The target is a DUF7344 domain-containing protein from Haloarcula sp. Atlit-7R.

Target sequence: MTNRSAFPELSDTEYHSLLSSKRRRATLVALADQEHPVDLTDLAVAVGAHETNTPASEVAVDDLVVLSLHHHHLPKMNDLGVLDYDPKTKRVR

Starting binder sequence: SFSEAYVIRILYFLVGRLAEKQSGNPELRKKLEEVIKQYGGVEELMKKLKEMKPSARKELAKKVIKKLVEKIDEVMEEQQ

Folding the sequences together gives this model.
């Protein structure tokens, strides 16, 4: 069996769309530093910390960050195959 | 572990544009290539990652991801 799926096949438009959002870029970095699976709330704190260049211990949960991740960004990233998000458990694998 | 697999998946995802040379944003491609050049290019970086211990592989991949995202931030946010 060939290992030909090391890089997801996204169109130029999909690739740019994924990376055009500061929040989605921050999400990629935050997930790299997390132990998986990652709870939505913990992810939102890490994303906020990255976006503000602030230690995570100094960042409070921001409901707007949580809502945008849950309803928009994580579903989009999941559909593109970048991550696995389960909206019922609110965890990224 | 899941976290190692995720980090490697994200790195492969970010560098895939460079390997395919199909970016519609030449400034972005140039900036990302500059980061990857610090590691000897895409092929050399991937070879190093395959030869490293899992913990070292994860840490190098995280470092490269952060540098790549920093350059993407610069390109995307400079147009404000």
């Amino acid at each position: 069996m060939t290992n030909r799926s090391a890089f997801p096949e996204l169109s130029d438009t999909e690739y740019h769309s994924l990376l055009s959002s500061k929040r989605r870029r921050a999400t990629l970095v935050a997930l790299a530093d997390q132990e998986h699976p990652v709870d939505l709330t913990d992810l939102a704190v890490a994303v906020g910390a990255h976006e503000t260049n602030t230690p995570a211990s100094e960042v409070a949960v921001d409901d707007l960050v949580v809502l945008s991740l849950h309803h928009h960004h994580l579903p989009k990233m999941n559909d593109l195959g970048v991550l696995d998000y389960d909206p019922k458990t609110k965890r990224v694998r | 572990s899941f976290s190692e697999a995720y980090v490697i998946r994200i790195l492969y995802f970010l560098v895939g544009r460079l390997a395919e040379k199909q970016s519609g944003n030449p400034e972005l491609r140039k900036k990302l290539e500059e980061v990857i050049k610090q590691y000897g290019g895409v092929e050399e970086l991937m070879k190093k990652l395959k030869e490293m211990k899992p913990s070292a592989r994860k840490e190098l991949a995280k470092k490269v991801i952060k540098k790549l995202v920093e350059k993407i931030d610069e390109v995307m946010e400079e147009q404000q």

The complexes described here were modeled, and every binding outcome is a prediction drawn from them rather than a measurement.

The first design made the substitutions I10V, F13I and D73Y. On the binder's first helix, I10 had rested against target L28, and F13 against target P8, L10, L18 and V82. On the fourth helix, D73 had formed a salt bridge with target R25. The predicted effect was strongly negative. The binder could not be placed reliably, so no new contacts could be read. Shrinking two hydrophobic side chains while removing a charge pair may have weakened both helices' hold at once.

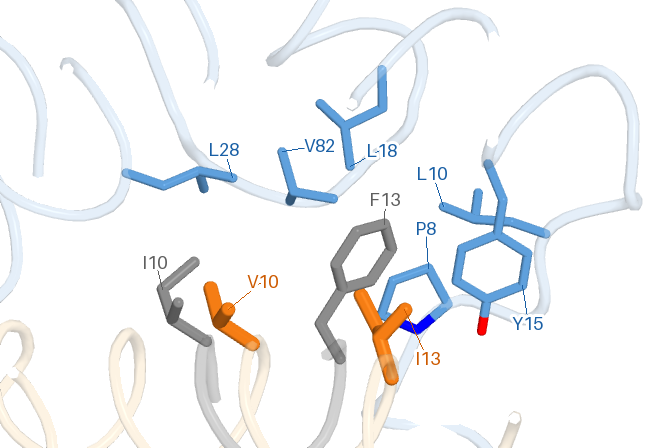
F13I and I10V near target P8, L10, L18, L28 and V82, with old side chains in gray, new ones in orange and target residues in blue. In every panel, a dashed line is a polar contact in that particular model; some don't hold up in repeat predictions, and the text doesn't count them.

Next, the starting binder received F13G, L14M and K58I. Beside F13 and its hydrophobic patch, L14 had touched target L19 and made a backbone hydrogen bond to target Y15, while K58, on the fourth helix, had paired with target E35. These changes were expected to hurt. G13 and I58 had no lasting partners, M14 only grazed target Y15 and L19, and the binder moved. Glycine offers no side chain to bury and tends to destabilize helices, though the lost salt bridge could also have mattered.

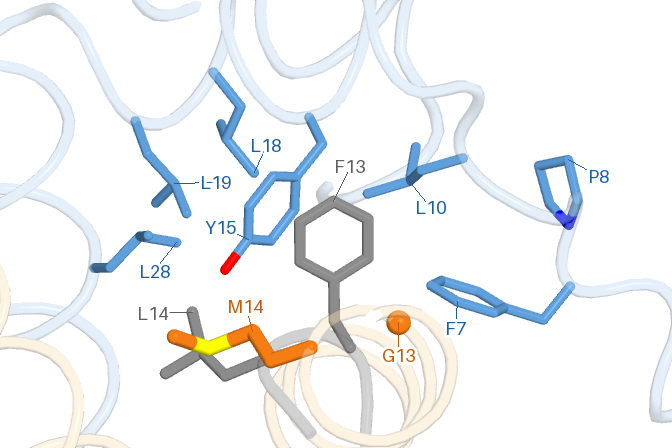
F13G and L14M with target P8, L10, Y15, L18 and L19.

V69S and E77L altered the starting binder's fourth helix, where V69 had lain against target R25 and V29, and E77 had formed a salt bridge with R25. The pair was expected to hurt badly, and the modeling found no dependable binding position. A plausible reading is that the chemistry was mismatched twice, with a polar group at a greasy contact and a greasy group beside a charge.

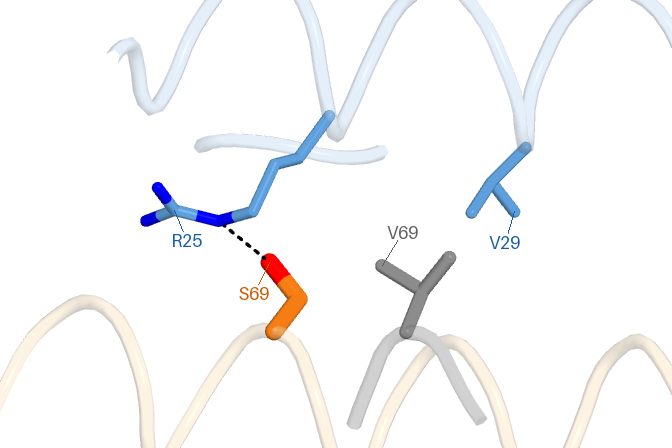
V69S beside target R25 and V29.

Y6W, F13M and K21E followed, again on the starting binder. Y6, on the first helix, had touched target L31, A32 and H36, F13 had occupied the patch around target L10 and L18, and K21, in a loop, had no regular partner. Here the predicted effect was positive, and this became the best design so far. W6 kept the tyrosine's contacts, reached target L28 and hydrogen-bonded to the backbone of target V82. M13 lay against target F7, L10 and L18, and E21 only brushed target D12. Binder S3 gained a hydrogen bond to target E35, while binder R9 lost its salt bridge to target D84. Tryptophan's broader ring and its NH donor offer an attractive explanation, but none of the substitutions was tested alone.

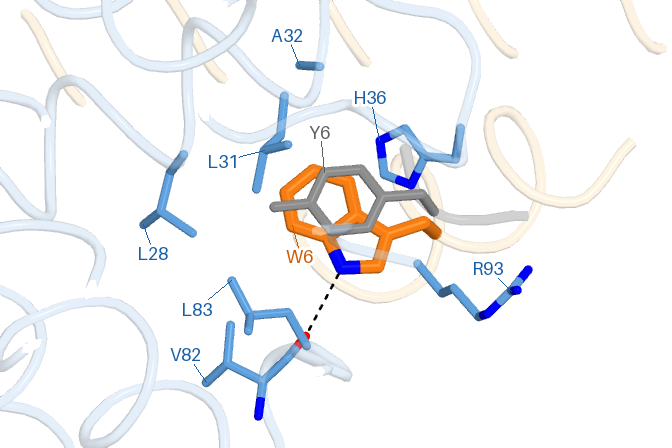
Y6W among target L28, L31, A32, H36 and V82.

With those substitutions carried forward, the next design added V7K, R9Y and Q22F. On the first helix, V7 had touched target A32, and R9 had lain against target F7 and hydrogen-bonded to the backbone of target A6. Q22 was a loop residue without a steady partner. The predicted effect was large and negative. Yet K7 reached the backbone of target Q34, Y9 met target F7, P8 and V82, and F22 met target H16 and L19. The binder had shifted, losing contacts made by its S3, I10 and R17, so the new interactions may have come at the expense of a better overall fit.

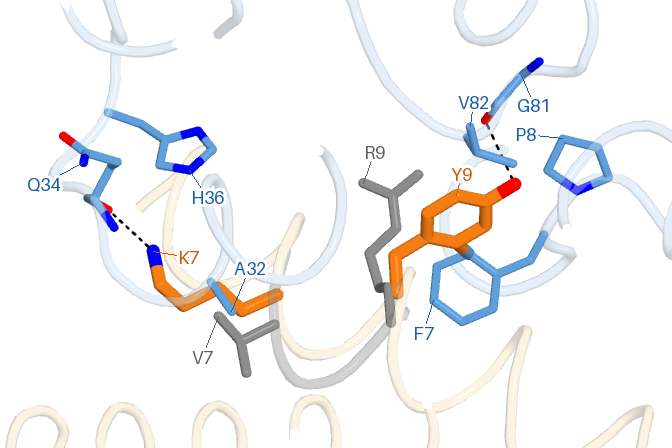
R9Y and V7K near target F7, P8, A32, Q34 and V82.

R17Y and K62Y replaced two basic residues. R17, on the first helix, had formed a salt bridge with target D12, touched target Y15 and hydrogen-bonded to the backbone of target L10. K62, on the fourth, had touched target A32 and paired with target D33. Compared with the best design so far, this was expected to hurt. Y17 stayed against Y15 and Y62 against A32 and D33, but both salt bridges vanished and the binder settled differently. Neutral rings probably could not replace positive charges facing aspartates.

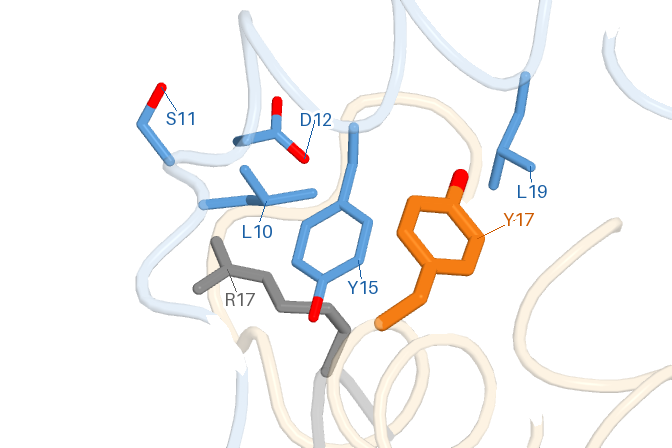
R17Y with target L10, D12 and Y15.

Another design combined L14W, E21K and M76Y. L14 had contacted target Y15 and L19, E21 had skimmed target D12, and M76, on the fourth helix, had leaned on target R25. The predicted effect was negative. W14 lay against target Y15 and L28 but lacked leucine's backbone hydrogen bond and L19 contact, and K21 found no partner. Y76 touched target H16, L19 and S20, hydrogen-bonding to H16. Those gains may have been outweighed by a poorer fit of the bulky ring at position 14.

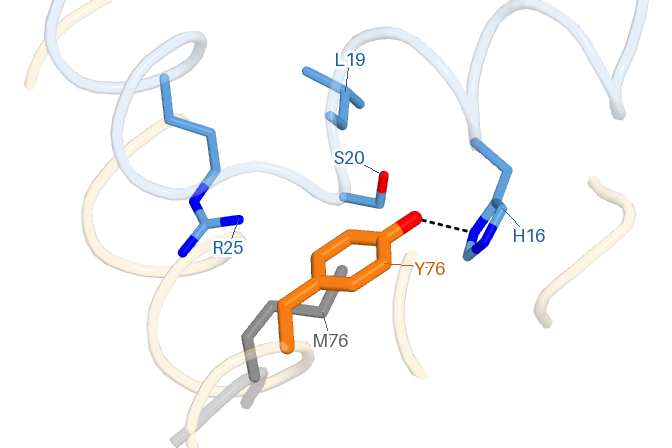
M76Y among target H16, L19, S20 and R25.

Then came R9G, M13V and E21R. R9 had contacted target A6 and F7, M13 had touched target F7, L10 and L18, and E21 had been at the fringe of target D12. The predicted effect was essentially neutral, and the substitutions were not kept. G9 hardly reached F7, V13 retained F7 and L10 but not L18, and R21 had no stable contact. Unless gains and losses canceled, positions 9 and 21 contributed little here, and a smaller hydrophobic residue could serve at 13.

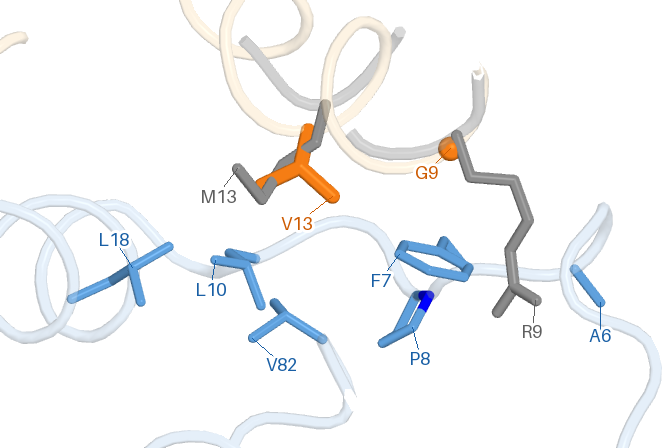
M13V and R9G near target A6, F7, L10 and L18.

V7T, R17E and K58D were tried together. V7 had sat against target A32, while R17 and K58 had formed salt bridges with target D12 and E35, respectively. This combination was expected to hurt severely. T7 made only slight contact with A32, E17 put a negative charge close to D12, and D58 had no partner. The binder also changed position. Reversing two charges that faced acidic residues likely turned attraction into repulsion.

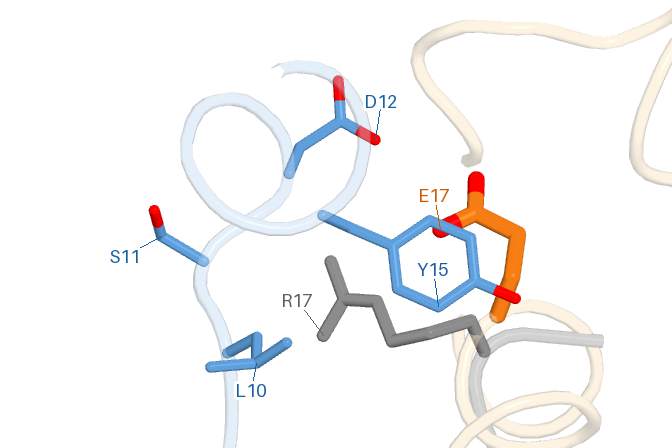
R17E beside target L10, D12 and Y15.

L14W returned, now with R17F. The original leucine had contacted target Y15 and L19, and the arginine had engaged target L10, D12 and Y15. A large negative effect was predicted. W14 touched target L19 and L28 without the backbone hydrogen bond to Y15, and F17 kept only the Y15 contact. Phenylalanine can supply neither arginine's charge nor its side-chain hydrogen bonds. Like tyrosine and glutamate, it gave up the D12 salt bridge, which suggests that this pairing mattered, although position 17 was never changed alone.

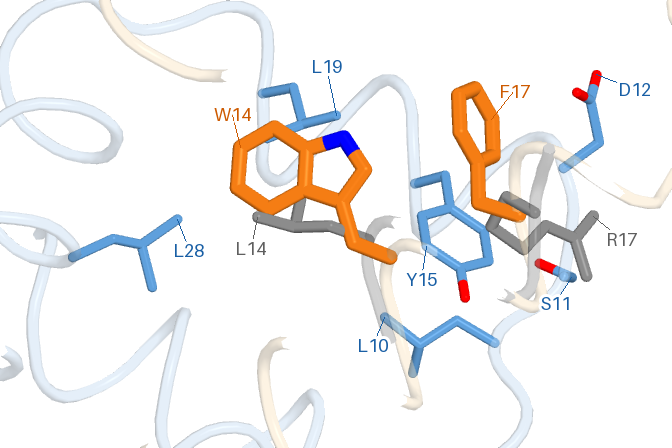
R17F and L14W with target L10, D12, Y15, L19 and L28.

D73S and E77D revisited the fourth helix. In the best design so far, D73 paired with target R25, whereas E77 no longer did and only grazed target K22. The two substitutions were expected to help, and both were carried forward as the new best design so far. S73 hydrogen-bonded to R25, while D77 took over the salt bridge and lay against K22. On the first helix, R9 gained contact with target P8, and Y12 with target A6 and F7. The shorter acid, with a small polar neighbor one turn away, may have suited the arginine better. The earlier tyrosine and leucine at these positions had offered neither compact polar groups nor charge.

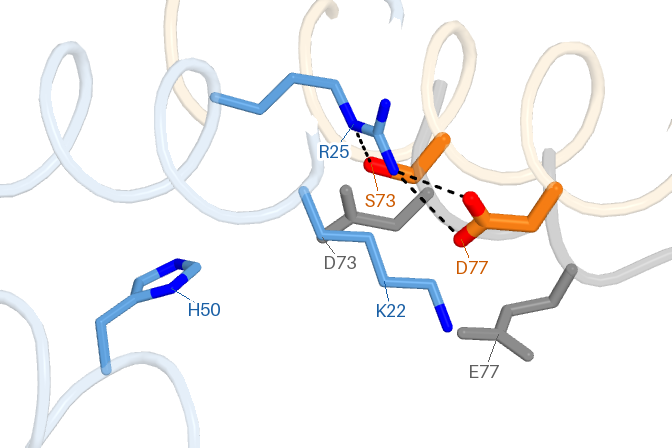
D73S and E77D beside target K22 and R25.

On this new background, R9G, I10Y and L14I changed the first helix. R9 had touched target P8 and hydrogen-bonded to the backbone of target V82, I10 had rested on target L28, and L14 had contacted target Y15 and L19. The predicted effect was strongly negative. Y10 still met L28, but G9 and I14 scarcely touched the target, and the binder was displaced, with its W6 losing target A32. Since R9G had appeared earlier in a neutral design, positions 10 and 14 were the likelier causes.

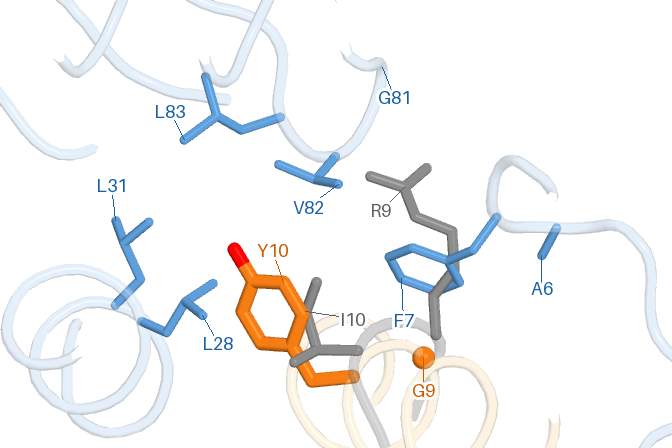
I10Y and R9G near target F7, L28 and V82.

The next design paired I10Y and L14I with N25F. I10 and L14 had covered target L28, Y15 and L19, while N25, in a binder loop, had made no consistent contact. This too was expected to hurt greatly. Y10 touched target F7 and L28, and F25 reached target D12 and H16, but I14 only brushed Y15 and binder W6 lost its hydrogen bond to target V82. Extra contact from the loop apparently could not compensate for a disturbed first helix.

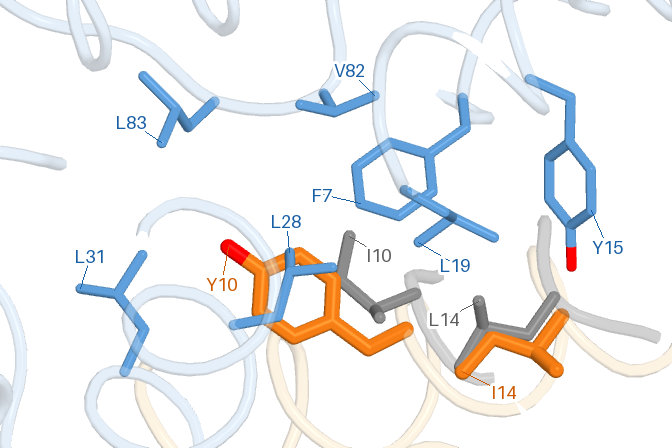
I10Y and L14I with target F7, Y15, L19 and L28.

I10Y was then combined with S55K, leaving L14 in place. I10 had touched target L28, and S55, on the fourth helix, had no regular target contact. Again the predicted effect was large and negative. K55 remained unengaged and Y10 still touched L28, but binder L14 lost target L19 and binder R9 lost target P8. This pointed toward the tyrosine, whose bulk may have kept neighboring side chains from seating.

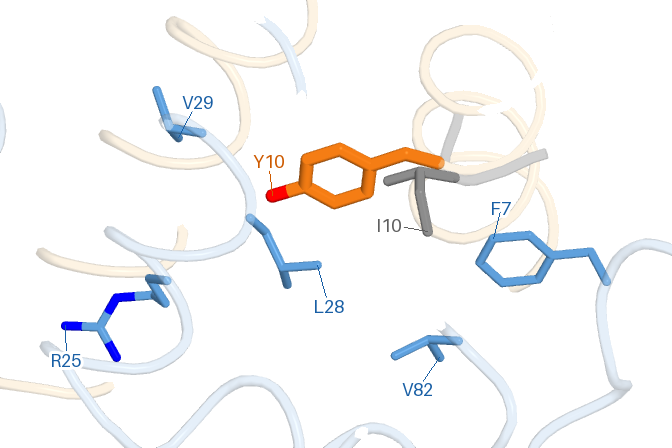
I10Y near target F7, L28 and V82.

I10F and K62R replaced the isoleucine against target L28 and the lysine that touched target A32 and paired with target D33. The design was expected to hurt, though less than those carrying I10Y. F10 touched target F7 and L28. R62 preserved the salt bridge and added a hydrogen bond to the backbone of A32. Binder R9 and M13 lost target P8, and binder Y12 lost target A6. With the charge pair intact, the ring at position 10 was the more likely burden.

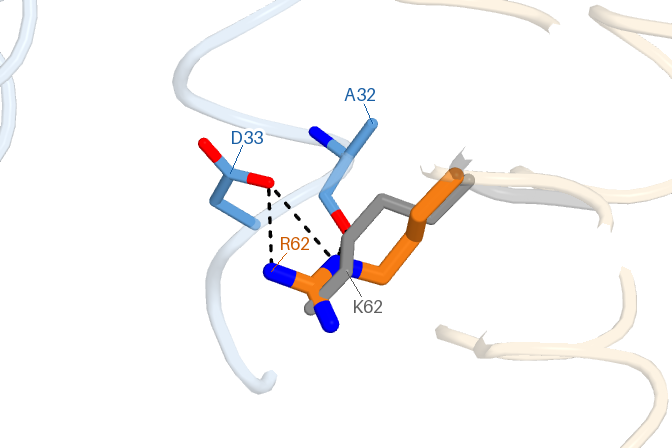
K62R beside target A32 and D33.

L14I came next with L32V. L14 had touched target L19 and made a backbone hydrogen bond to target Y15, which binder L32, on the second helix, had only grazed. The predicted effect was negative. I14 kept the hydrogen bond but lost L19, and V32 had no lasting target contact. Isoleucine branches closer to the backbone than leucine, which may have spoiled its reach, although V32 could also have loosened the binder's own packing.

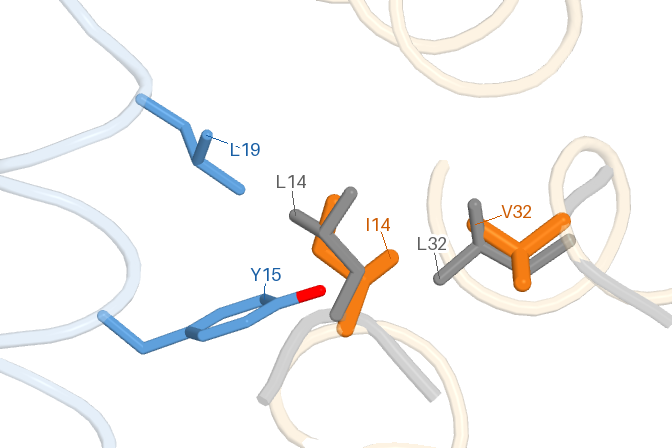
L14I and L32V with target Y15 and L19.

Another design joined I10Y to V42Y. I10 had lain against target L28, while V42, on the third helix, had no steady contact with the target. These substitutions were expected to hurt considerably. Y42 made no lasting contact either. Y10 now touched target L28 and L31, while binder W6 lost those same residues and met target L83 and R93 instead. The tyrosine appeared to compete with the tryptophan for the same hydrophobic surface.

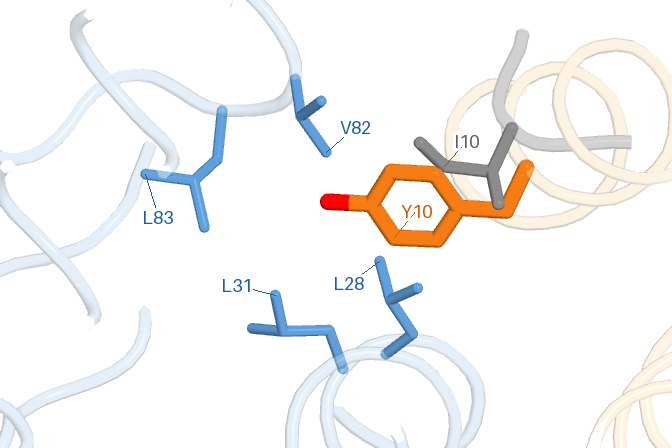
I10Y among target L28, L31, V82 and L83.

I10Y and L14I were also tested with no other substitution, replacing the side chains that had met target L28 and L19, respectively. The predicted effect was strongly negative. Y10 touched target L28 and L31, I14 hardly reached target Y15, and binder S3, W6 and R9 each lost contact with a partner. The pair was therefore enough for a large predicted loss without R9G or N25F, probably because neither side chain fitted as well as the original.

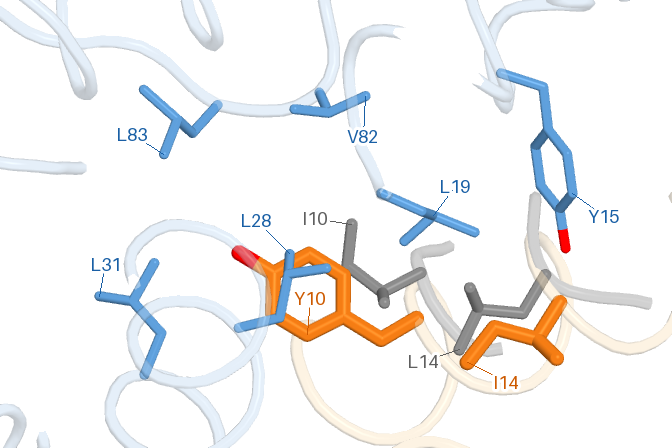
I10Y and L14I with target Y15, L19, L28 and L31.

The best design overall carried Y6W, F13M, K21E, D73S and E77D. It was predicted to bind far better than the starting binder, and its interface was modeled with confidence.

Final binder sequence: SFSEAWVIRILYMLVGRLAEEQSGNPELRKKLEEVIKQYGGVEELMKKLKEMKPSARKELAKKVIKKLVEKISEVMDEQQ

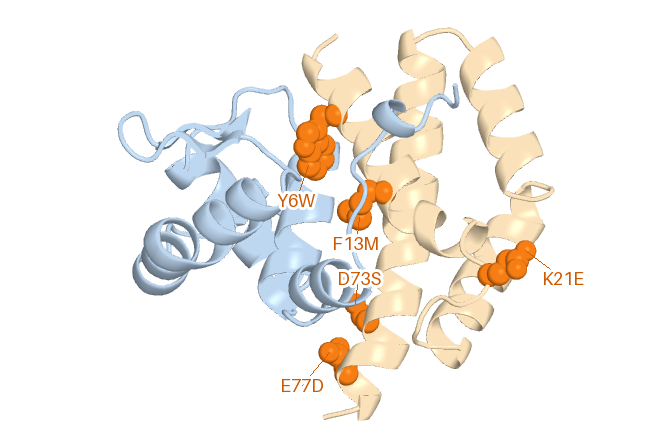
The whole final complex, with the target in pale blue, the binder in pale orange and the side chains that differ from the start as orange spheres.

Taken together, the predictions favored a closely fitted hydrophobic face on the binder's first helix, although most substitutions were judged only in combination. They favored tryptophan at position 6, against target L28, L31, A32 and H36, and isoleucine at 10, against target L28. Position 13 suited a hydrophobic residue such as methionine near target L10 and L18, and position 14 suited leucine against target Y15 and L19. On the fourth helix, V69, I72 and M76 continued the nonpolar contact across target V29, R25 and L19.

Around that face, the predictions favored complementary charge: binder R17, K58 and K62 opposite target D12, E35 and D33, and binder S73 with D77 at target R25. They disfavored aromatic rings at position 10, replacements for leucine at 14, glycine at 13, serine at 69, and neutral or acidic residues in place of those basic side chains. New contacts elsewhere did not rescue the designs that disturbed this core.